Designing a Minibinder for an Actinomycete Cupin

The target is a cupin from Actinomycetes.

Target sequence: MDDGGMLVRTEKLPRISRRPAKVRVHTPVGVAEVLWHGDPRETDGHHHVEWTVDEDMHWGHNTRPVPRTEPGLRHDGTRVIMCGRLQLTEDGAAYLLLGDSPILFDLAAPIPAGADGTWVELDVGADSVAVCPCRT

Starting minibinder: MKKNFSLFFQIEALVKLIKRLEKQGGVDPEEEVKDQIEEILKEKPIEPDSENMETVKKALARFPGLFPDFLKKAFGLN

In silico complex, binder last:
């Protein structure tokens, strides 16, 4: 089994007409309300999920360094706040380690080289964040 | 790519790299990612009606404008 999936508990949120399905996802590092990219008939329960975020990482705008040394996930209904370790890739992208789960980002602008391996807080629109269940 | 990354993550990373290479120009994306594709397939064989095939389909569905023929052929999508 891939070690990139995060074990979470999801529960269905009331559907808003013409909007994609959403779930409340309970994770080891916090709770958020995000898009569900799985079978809408199987939202409730425990799942191994991959995370996707379609909003670009933008240093100094939605991404800032923090002194925190533990992962975190929180939300306010319109924003999702993720705290994790930033890793720069050799091919010019970045990922955020939310616990043990990497989340890949495109970069809106270069990340300072000294930021590689450091803790950051990322603030993105909730509608840009999704979980996709892995089959097990 | 590190061997700890899931197939889903690796496909997402591959598609994003291809997109960046196409935007930059000056290189053939297929030639640039050929070895990475071979390494993925060596570690995660993708058979019809398998979990790996479903994972690839889910990851690629997020990028409907980035399905060049070489990528579809490499992962057995037609």
């Amino acid at each position: 089994m891939d070690d990139g999936g995060m074990l979470v508990r999801t529960e269905k949120l009331p559907r808003i007409s013409r909007r994609p399905a959403k779930v409340r996802v309970h994770t080891p590092v916090g709770v958020a309300e995000v898009l569900w990219h799985g079978d809408p008939r199987e939202t409730d329960g425990h799942h191994h999920v991959e995370w996707t975020v379609d909003e670009d990482m933008h240093w100094g705008h939605n991404t800032r360094p923090v002194p925190r040394t533990e992962p975190g996930l929180r939300h306010d209904g319109t924003r999702v706040i993720m705290c994790g370790r930033l890793q720069l890739t050799e091919d010019g992208a970045a990922y955020l380690l939310l616990g043990d789960s990497p989340i890949l980002f495109d970069l809106a602008a270069p990340i300072p080289a000294g930021a590689d391996g450091t803790w950051v807080e990322l603030d993105v629109g909730a509608d840009s964040v999704a979980v996709c269940p892995c089959r097990t | 790519m590190k061997k700890n990354f899931s197939l889903f993550f690796q496909i997402e990373a591959l598609v994003k790299l291809i997109k960046r290479l196409e935007k930059q120009g000056g290189v053939d994306p297929e030639e640039e990612v050929k070895d990475q594709i071979e390494e993925i397939l060596k570690e995660k064989p993708i058979e019809p009606d398998s979990e790996n095939m479903e994972t690839v389909k889910k990851a690629l569905a997020r990028f409907p404008g980035l399905f060049p023929d070489f990528l579809k052929k490499a992962f057995g999508l037609n």

All structures and outcomes described here are computed predictions, not experimental measurements.

The starting design is the first incumbent, and the first variant made from it is p.Glu12Lys + p.Arg20Lys, both in the binder's first helix. Glu12 rests on target Leu104, while Arg20 forms a salt bridge with target Asp91 and a hydrogen bond to its backbone. The pair is predicted to weaken binding greatly, and the model finds no reliable placement. Lysine keeps arginine's charge but not its spread of hydrogen-bond donors; that may matter, as may the charge reversal at position 12.

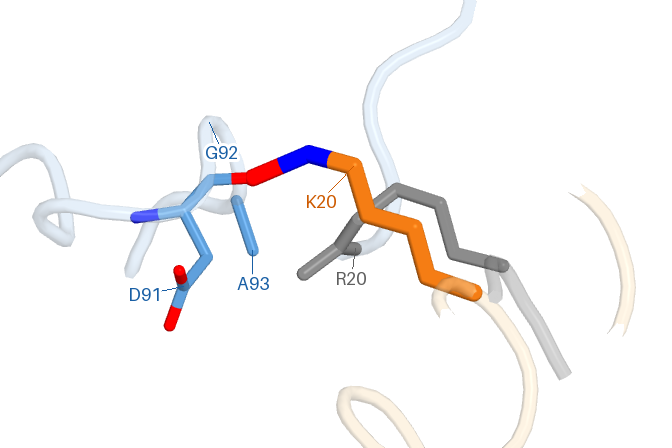
The p.Arg20Lys edit near target Asp91, Gly92 and Ala93, with the old side chain gray, the new one orange and target residues blue. Throughout, dashed lines are the polar contacts of just the one model drawn; the text counts only contacts that most of the models share.

In p.Lys16Ala + p.Leu17Thr, two neighbors on that helix shrink. Lys16 lies against target Leu104 and pairs with target Asp106, and Leu17 leans on target Asp91. The modelled interface deteriorates sharply, leaving no trustworthy pose. Alanine cannot form a salt bridge, and threonine is a poorer helix former than leucine, so either could contribute.

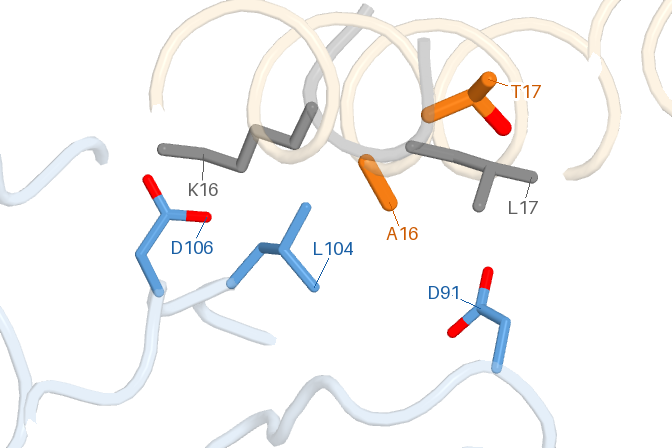
The p.Lys16Ala + p.Leu17Thr edits, overlaid on the earlier pose, with target Asp91, Leu104 and Asp106.

Next comes p.Phe5Tyr + p.Lys16Ala. Phe5, in the binder's opening loop, sits on target Tyr95 and Pro102, and Lys16 again gives up its partners. The result is a large predicted loss with no settled arrangement. Since p.Lys16Ala also appears in the previous loss, this says little about the added hydroxyl.

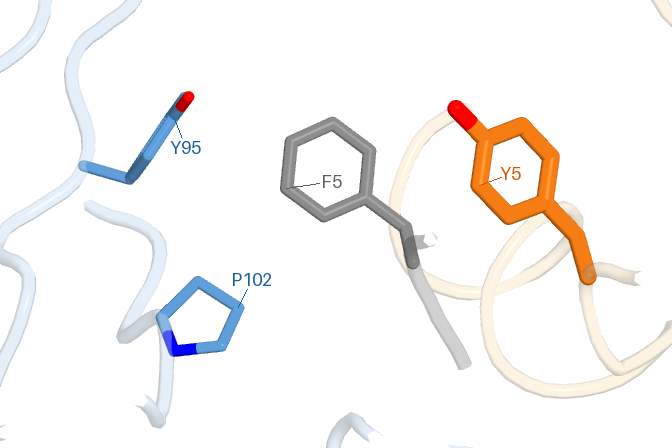
The p.Phe5Tyr edit, overlaid on the earlier pose, with target Tyr95 and Pro102.

The variant p.Asn4Arg + p.Ser6Tyr enlarges two residues of the same loop. Asn4 only brushes target Asp3, whereas Ser6 hydrogen-bonds to target Glu50. This is expected to be a much weaker binder, and its position is uncertain. Tyrosine carries its hydroxyl much farther out than serine, which plausibly spoils a close hydrogen bond.

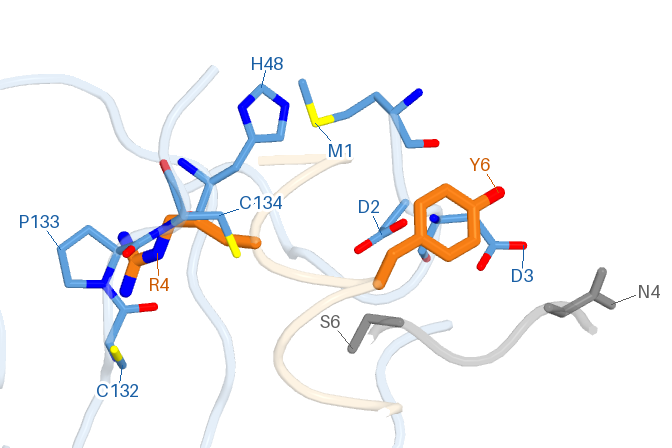
The p.Asn4Arg + p.Ser6Tyr edits, overlaid on the earlier pose, with target residues including Asp3, His48 and Cys132.

With p.Leu17Phe + p.Glu51Lys, the edits reach the residue beside target Asp91 and, in the binder's third helix, a glutamate touching target Arg135. The modelled interaction gets far weaker, and no convincing complex emerges. A lysine facing an arginine suggests repulsion, although the phenylalanine may share the blame.

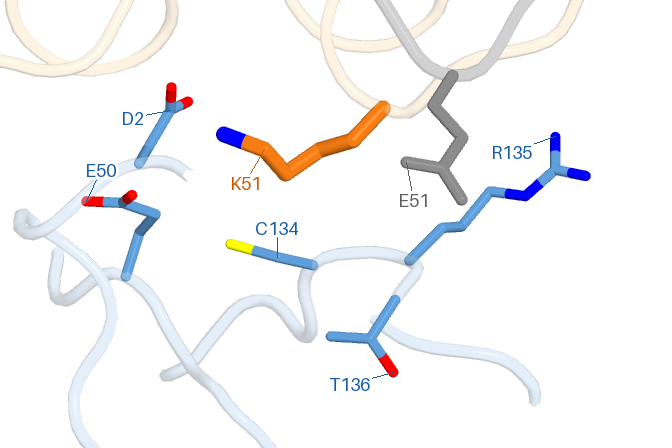
The p.Glu51Lys edit, overlaid on the earlier pose, with target residues including Cys134, Arg135 and Thr136.

The pair p.Ala13Gly + p.Lys16Val alters Ala13, which grazes target Leu104, and Lys16, the partner of target Asp106. Predicted binding weakens severely, with no dependable pose. Both replacements favor helices less than the originals, and valine has no charge, so helix stability and the salt bridge may both suffer.

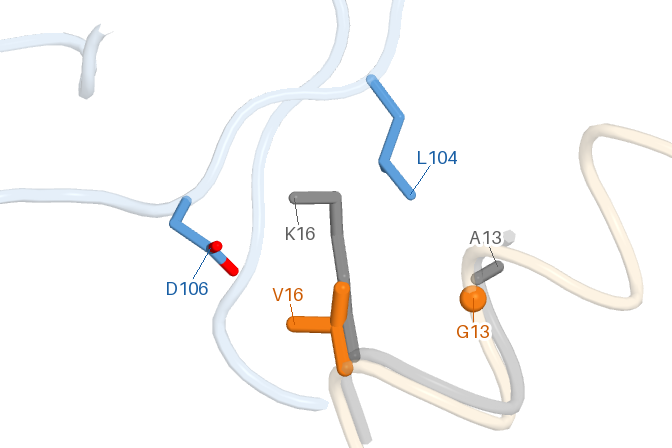
The p.Ala13Gly + p.Lys16Val edits, overlaid on the earlier pose, with target Leu104 and Asp106.

Now consider p.Asn4His + p.Arg62Gln. Asn4 hardly meets the target, while Arg62, in the third helix, lies on target Thr52 and forms a salt bridge with target Asp54. The modelled interface improves, and both edits enter the incumbent. His4 makes no lasting contact, but Gln62 rests against and hydrogen-bonds to target His37 and Thr52. A shorter, neutral side chain may fit here better, though the edits are not tested separately. The bridge to Asp54 appears dispensable.

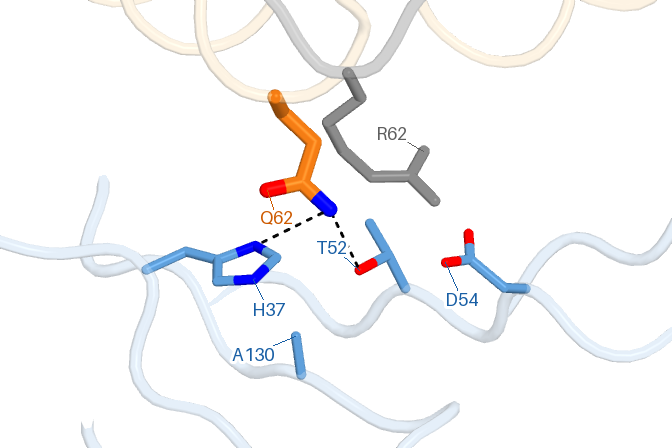
The p.Arg62Gln edit with target His37, Thr52, Asp54 and Ala130.

On this new incumbent, p.Glu12Asp + p.Leu17Trp shortens the residue on target Leu104 and enlarges the one on target Asp91. A large predicted loss follows, and the binder cannot be placed with confidence. Aspartate may be too short to cover the leucine, or tryptophan too bulky for its place.

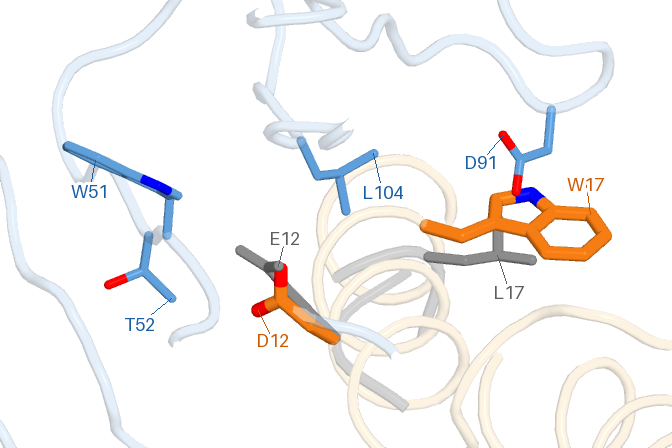
The p.Glu12Asp + p.Leu17Trp edits, overlaid on the earlier pose, with target Trp51, Thr52, Asp91 and Leu104.

The variant p.Phe9Tyr + p.Leu17Met changes the neighbor of target Asp91 again, along with Phe9, a first-helix ring nestled against target Tyr95, Pro102 and Leu104. It is predicted to weaken binding greatly, and the pose becomes unreliable. Those strand residues form a largely nonpolar patch, where burying a hydroxyl could be costly.

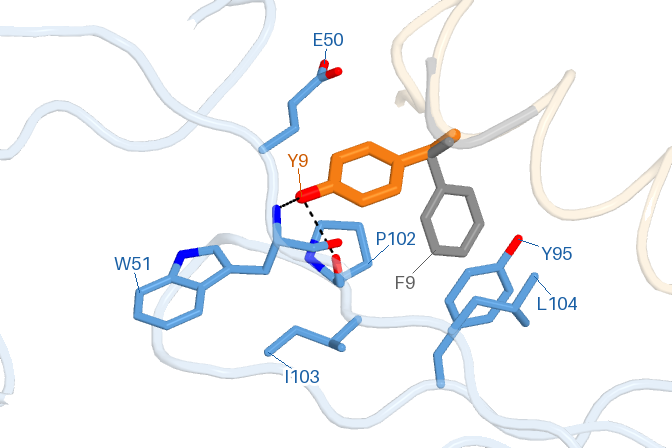
The p.Phe9Tyr edit with target residues including Tyr95, Pro102 and Leu104.

In p.Phe9Tyr + p.Arg20Gln, the same ring edit accompanies a change to Arg20, which in this incumbent bridges both Asp91 and Asp106 of the target. The modelled interaction gets much weaker, without a credible placement. The hydroxyl remains suspect, but glutamine also withdraws a positive charge from two acidic partners.

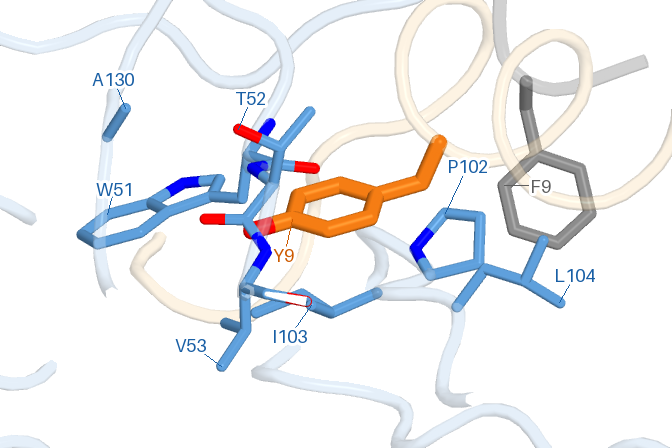
The p.Phe9Tyr edit, overlaid on the earlier pose, with target residues including Trp51, Pro102 and Leu104.

Then p.Arg20Gln + p.Glu51Asp combines removal of that arginine with shortening of a glutamate that now just grazes target Arg135. This is expected to be a far weaker binder, again with no clear pose. Because the second edit keeps its charge and affects a marginal contact, losing Arg20 is the likelier cause.

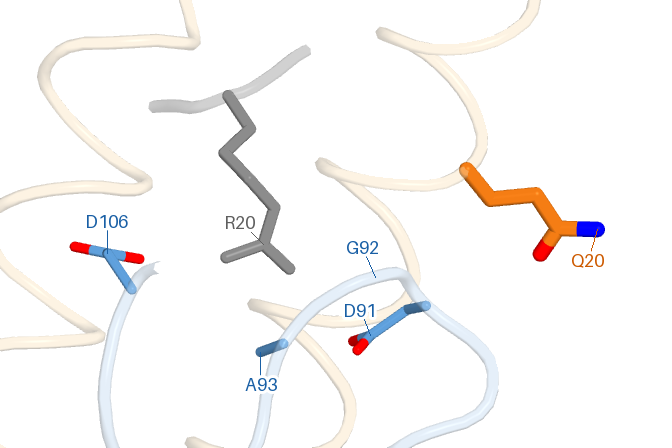
The p.Arg20Gln edit, overlaid on the earlier pose, with target Asp91, Gly92, Ala93 and Asp106.

The edits p.Phe9Met + p.Phe63Trp replace the ring on the nonpolar patch and a loop residue in faint contact with target Thr52. The modelled interface deteriorates, though less drastically. Met9 retains only target Pro102, while Trp63 lies on target Thr52 and hydrogen-bonds to target Asp54. Binder Lys19 and Glu51 gain salt bridges to target Asp106 and Arg135, respectively, but binder Lys58 and Gln62 stop packing against target Cys132 and His37. The new polar contacts apparently do not repay the lost packing.

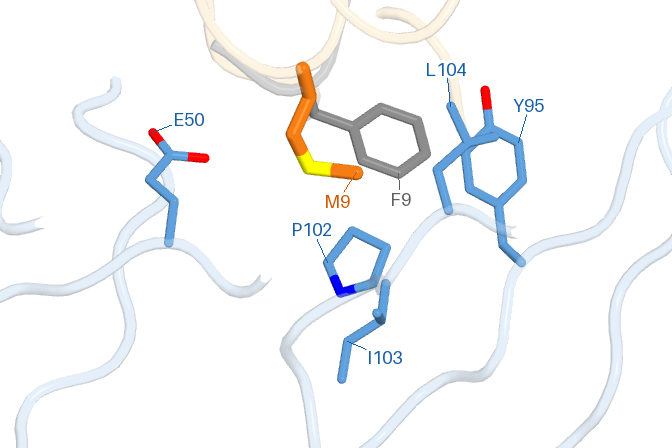
The p.Phe9Met edit with target residues including Tyr95, Pro102 and Leu104.

With p.Glu12Asp + p.Phe63Met, the affected contacts are target Leu104 and the light touch on target Thr52. The predicted loss is large, and no well-defined complex results. Aspartate at position 12 has now fared badly in two pairings, perhaps through its shorter reach or lower helix propensity.

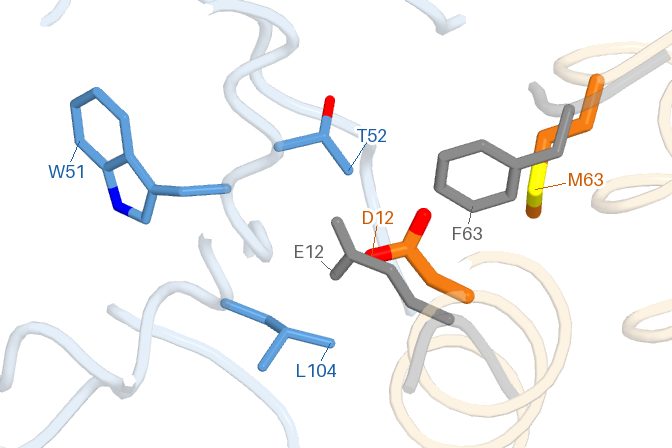
The p.Glu12Asp + p.Phe63Met edits with target Trp51, Thr52 and Leu104.

The variant p.Lys16Gly + p.Arg20Tyr replaces a lysine resting on target Asp106 and the arginine bridging target Asp91 and Asp106. Modelled binding weakens drastically, and the placement is in doubt. Two positive charges leave an acidic region together, and glycine may also loosen the helix.

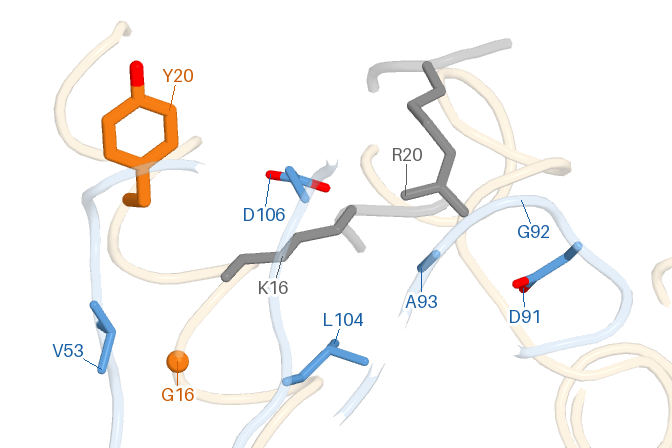
The p.Lys16Gly + p.Arg20Tyr edits, overlaid on the earlier pose, with target residues including Asp91, Leu104 and Asp106.

Next, p.Leu17Tyr + p.Gln62Leu changes the leucine on target Asp91 and the glutamine hydrogen-bonded to target His37 and Thr52. The pair is predicted to strengthen binding and becomes part of the incumbent. Tyr17 still rests on Asp91, and Leu62 sits against target His37 and Cys132, so nonpolar packing seems able to replace the hydrogen bonds. The contacts do not explain why tyrosine is accepted when the phenylalanine and tryptophan variants lost, but those carried different companion edits.

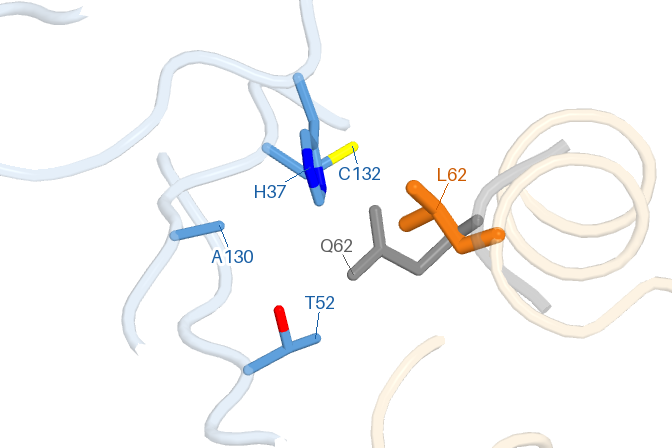
The p.Gln62Leu edit with target His37, Thr52, Ala130 and Cys132.

From there, p.Glu12Lys + p.Leu62Trp alters the glutamate on target Leu104 and the leucine on target His37 and Cys132. The modelled interaction gets far weaker. Lys12 leaves Leu104 to hydrogen-bond with target Thr52. Trp62 also bonds to Thr52 and spreads across target His37, Asp54 and Ala130, leaving Cys132. Binder Phe8 gains contact with target Cys132, and binder Lys16 with target Leu104 and Asp106. Added contacts evidently guarantee nothing; the charge reversal, present in an earlier loss, or the bulky ring may disturb the fit.

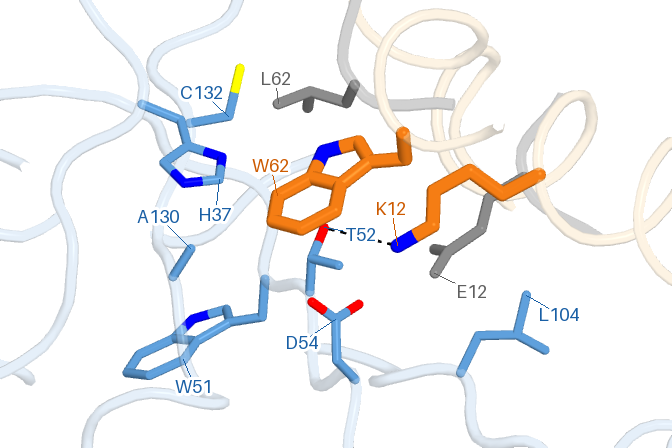
The p.Glu12Lys + p.Leu62Trp edits with target residues including His37, Thr52, Asp54 and Leu104.

In p.Lys16Gly + p.Tyr17Lys, the lysine being replaced now only skims target Leu104 and Asp106, while the tyrosine lies on target Asp91. The outcome is a large predicted loss, with no secure pose. Moving the positive charge along by one residue does not compensate, possibly because glycine destabilizes the helix or the ring's packing is missed.

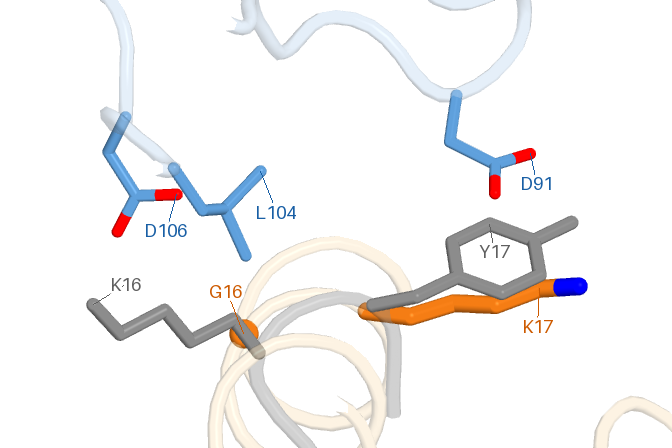
The p.Lys16Gly + p.Tyr17Lys edits, overlaid on the earlier pose, with target Asp91, Leu104 and Asp106.

The variant p.Ala13Arg + p.Lys58Ile edits an alanine now resting on target Leu104 and a third-helix lysine that touches target Cys132 and hydrogen-bonds to the backbone of target Pro133. It is expected to be a stronger binder, and both edits are kept. Arg13 stretches over target Leu104 and Thr89 and forms a salt bridge with target Asp91. Ile58 only brushes target Cys132, Pro133 and Cys134, while binder Leu7 and Phe8 gain backbone hydrogen bonds with target Thr136, against which Leu7 also packs. Arginine's nonpolar stem and charged tip seem well matched to this mixed surface, though neither edit can be credited alone.

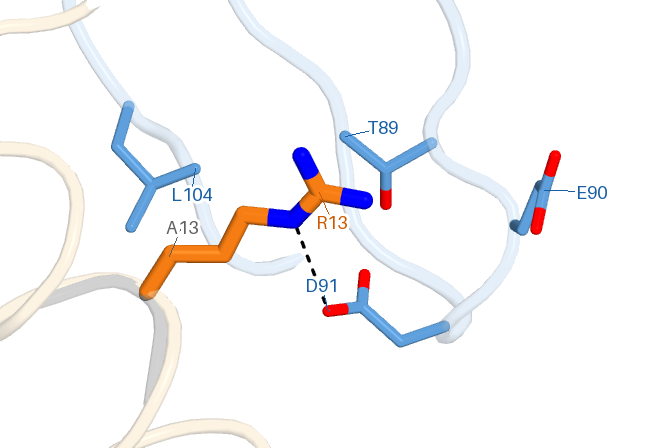
The p.Ala13Arg edit with target Thr89, Glu90, Asp91 and Leu104.

This incumbent is the best design overall. It differs from the start by p.Asn4His + p.Ala13Arg + p.Leu17Tyr + p.Lys58Ile + p.Arg62Leu, has a confidently modelled interface, and is predicted to bind far more strongly.

Final minibinder: MKKHFSLFFQIERLVKYIKRLEKQGGVDPEEEVKDQIEEILKEKPIEPDSENMETVKIALALFPGLFPDFLKKAFGLN

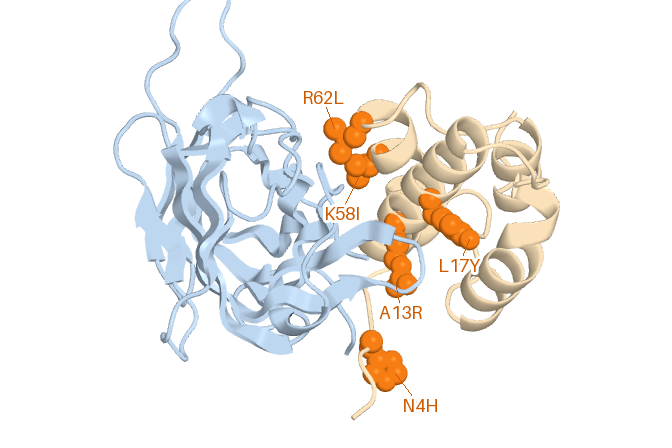
The final complex, with the target pale blue, the binder pale orange and side chains that differ from the start as orange spheres.

Every variant carries two edits, so lessons about single positions remain inferences. The predictions favor phenylalanines at binder positions 5 and 9 over target Tyr95, Pro102 and Leu104, with binder Glu12 also on Leu104. They favor positive charge toward target Asp91 and Asp106, from arginines at binder positions 13 and 20, with Lys16 retained and Tyr17 alongside. Elsewhere, the favored design places binder Ser6 at target Glu50, binder Phe8 on target Glu50, Thr52 and Cys134, and binder Glu51 against target Arg135, while binder Leu7, Phe8 and Thr55 hold target Thr136. A medium-sized neutral side chain such as leucine suits binder position 62, beside target His37 and Cys132. The predictions argue against replacing the binder's Phe9, Lys16 or Arg20, shortening Glu12 or reversing its charge, putting glycine in the first helix, and adding bulk at positions 6 or 62.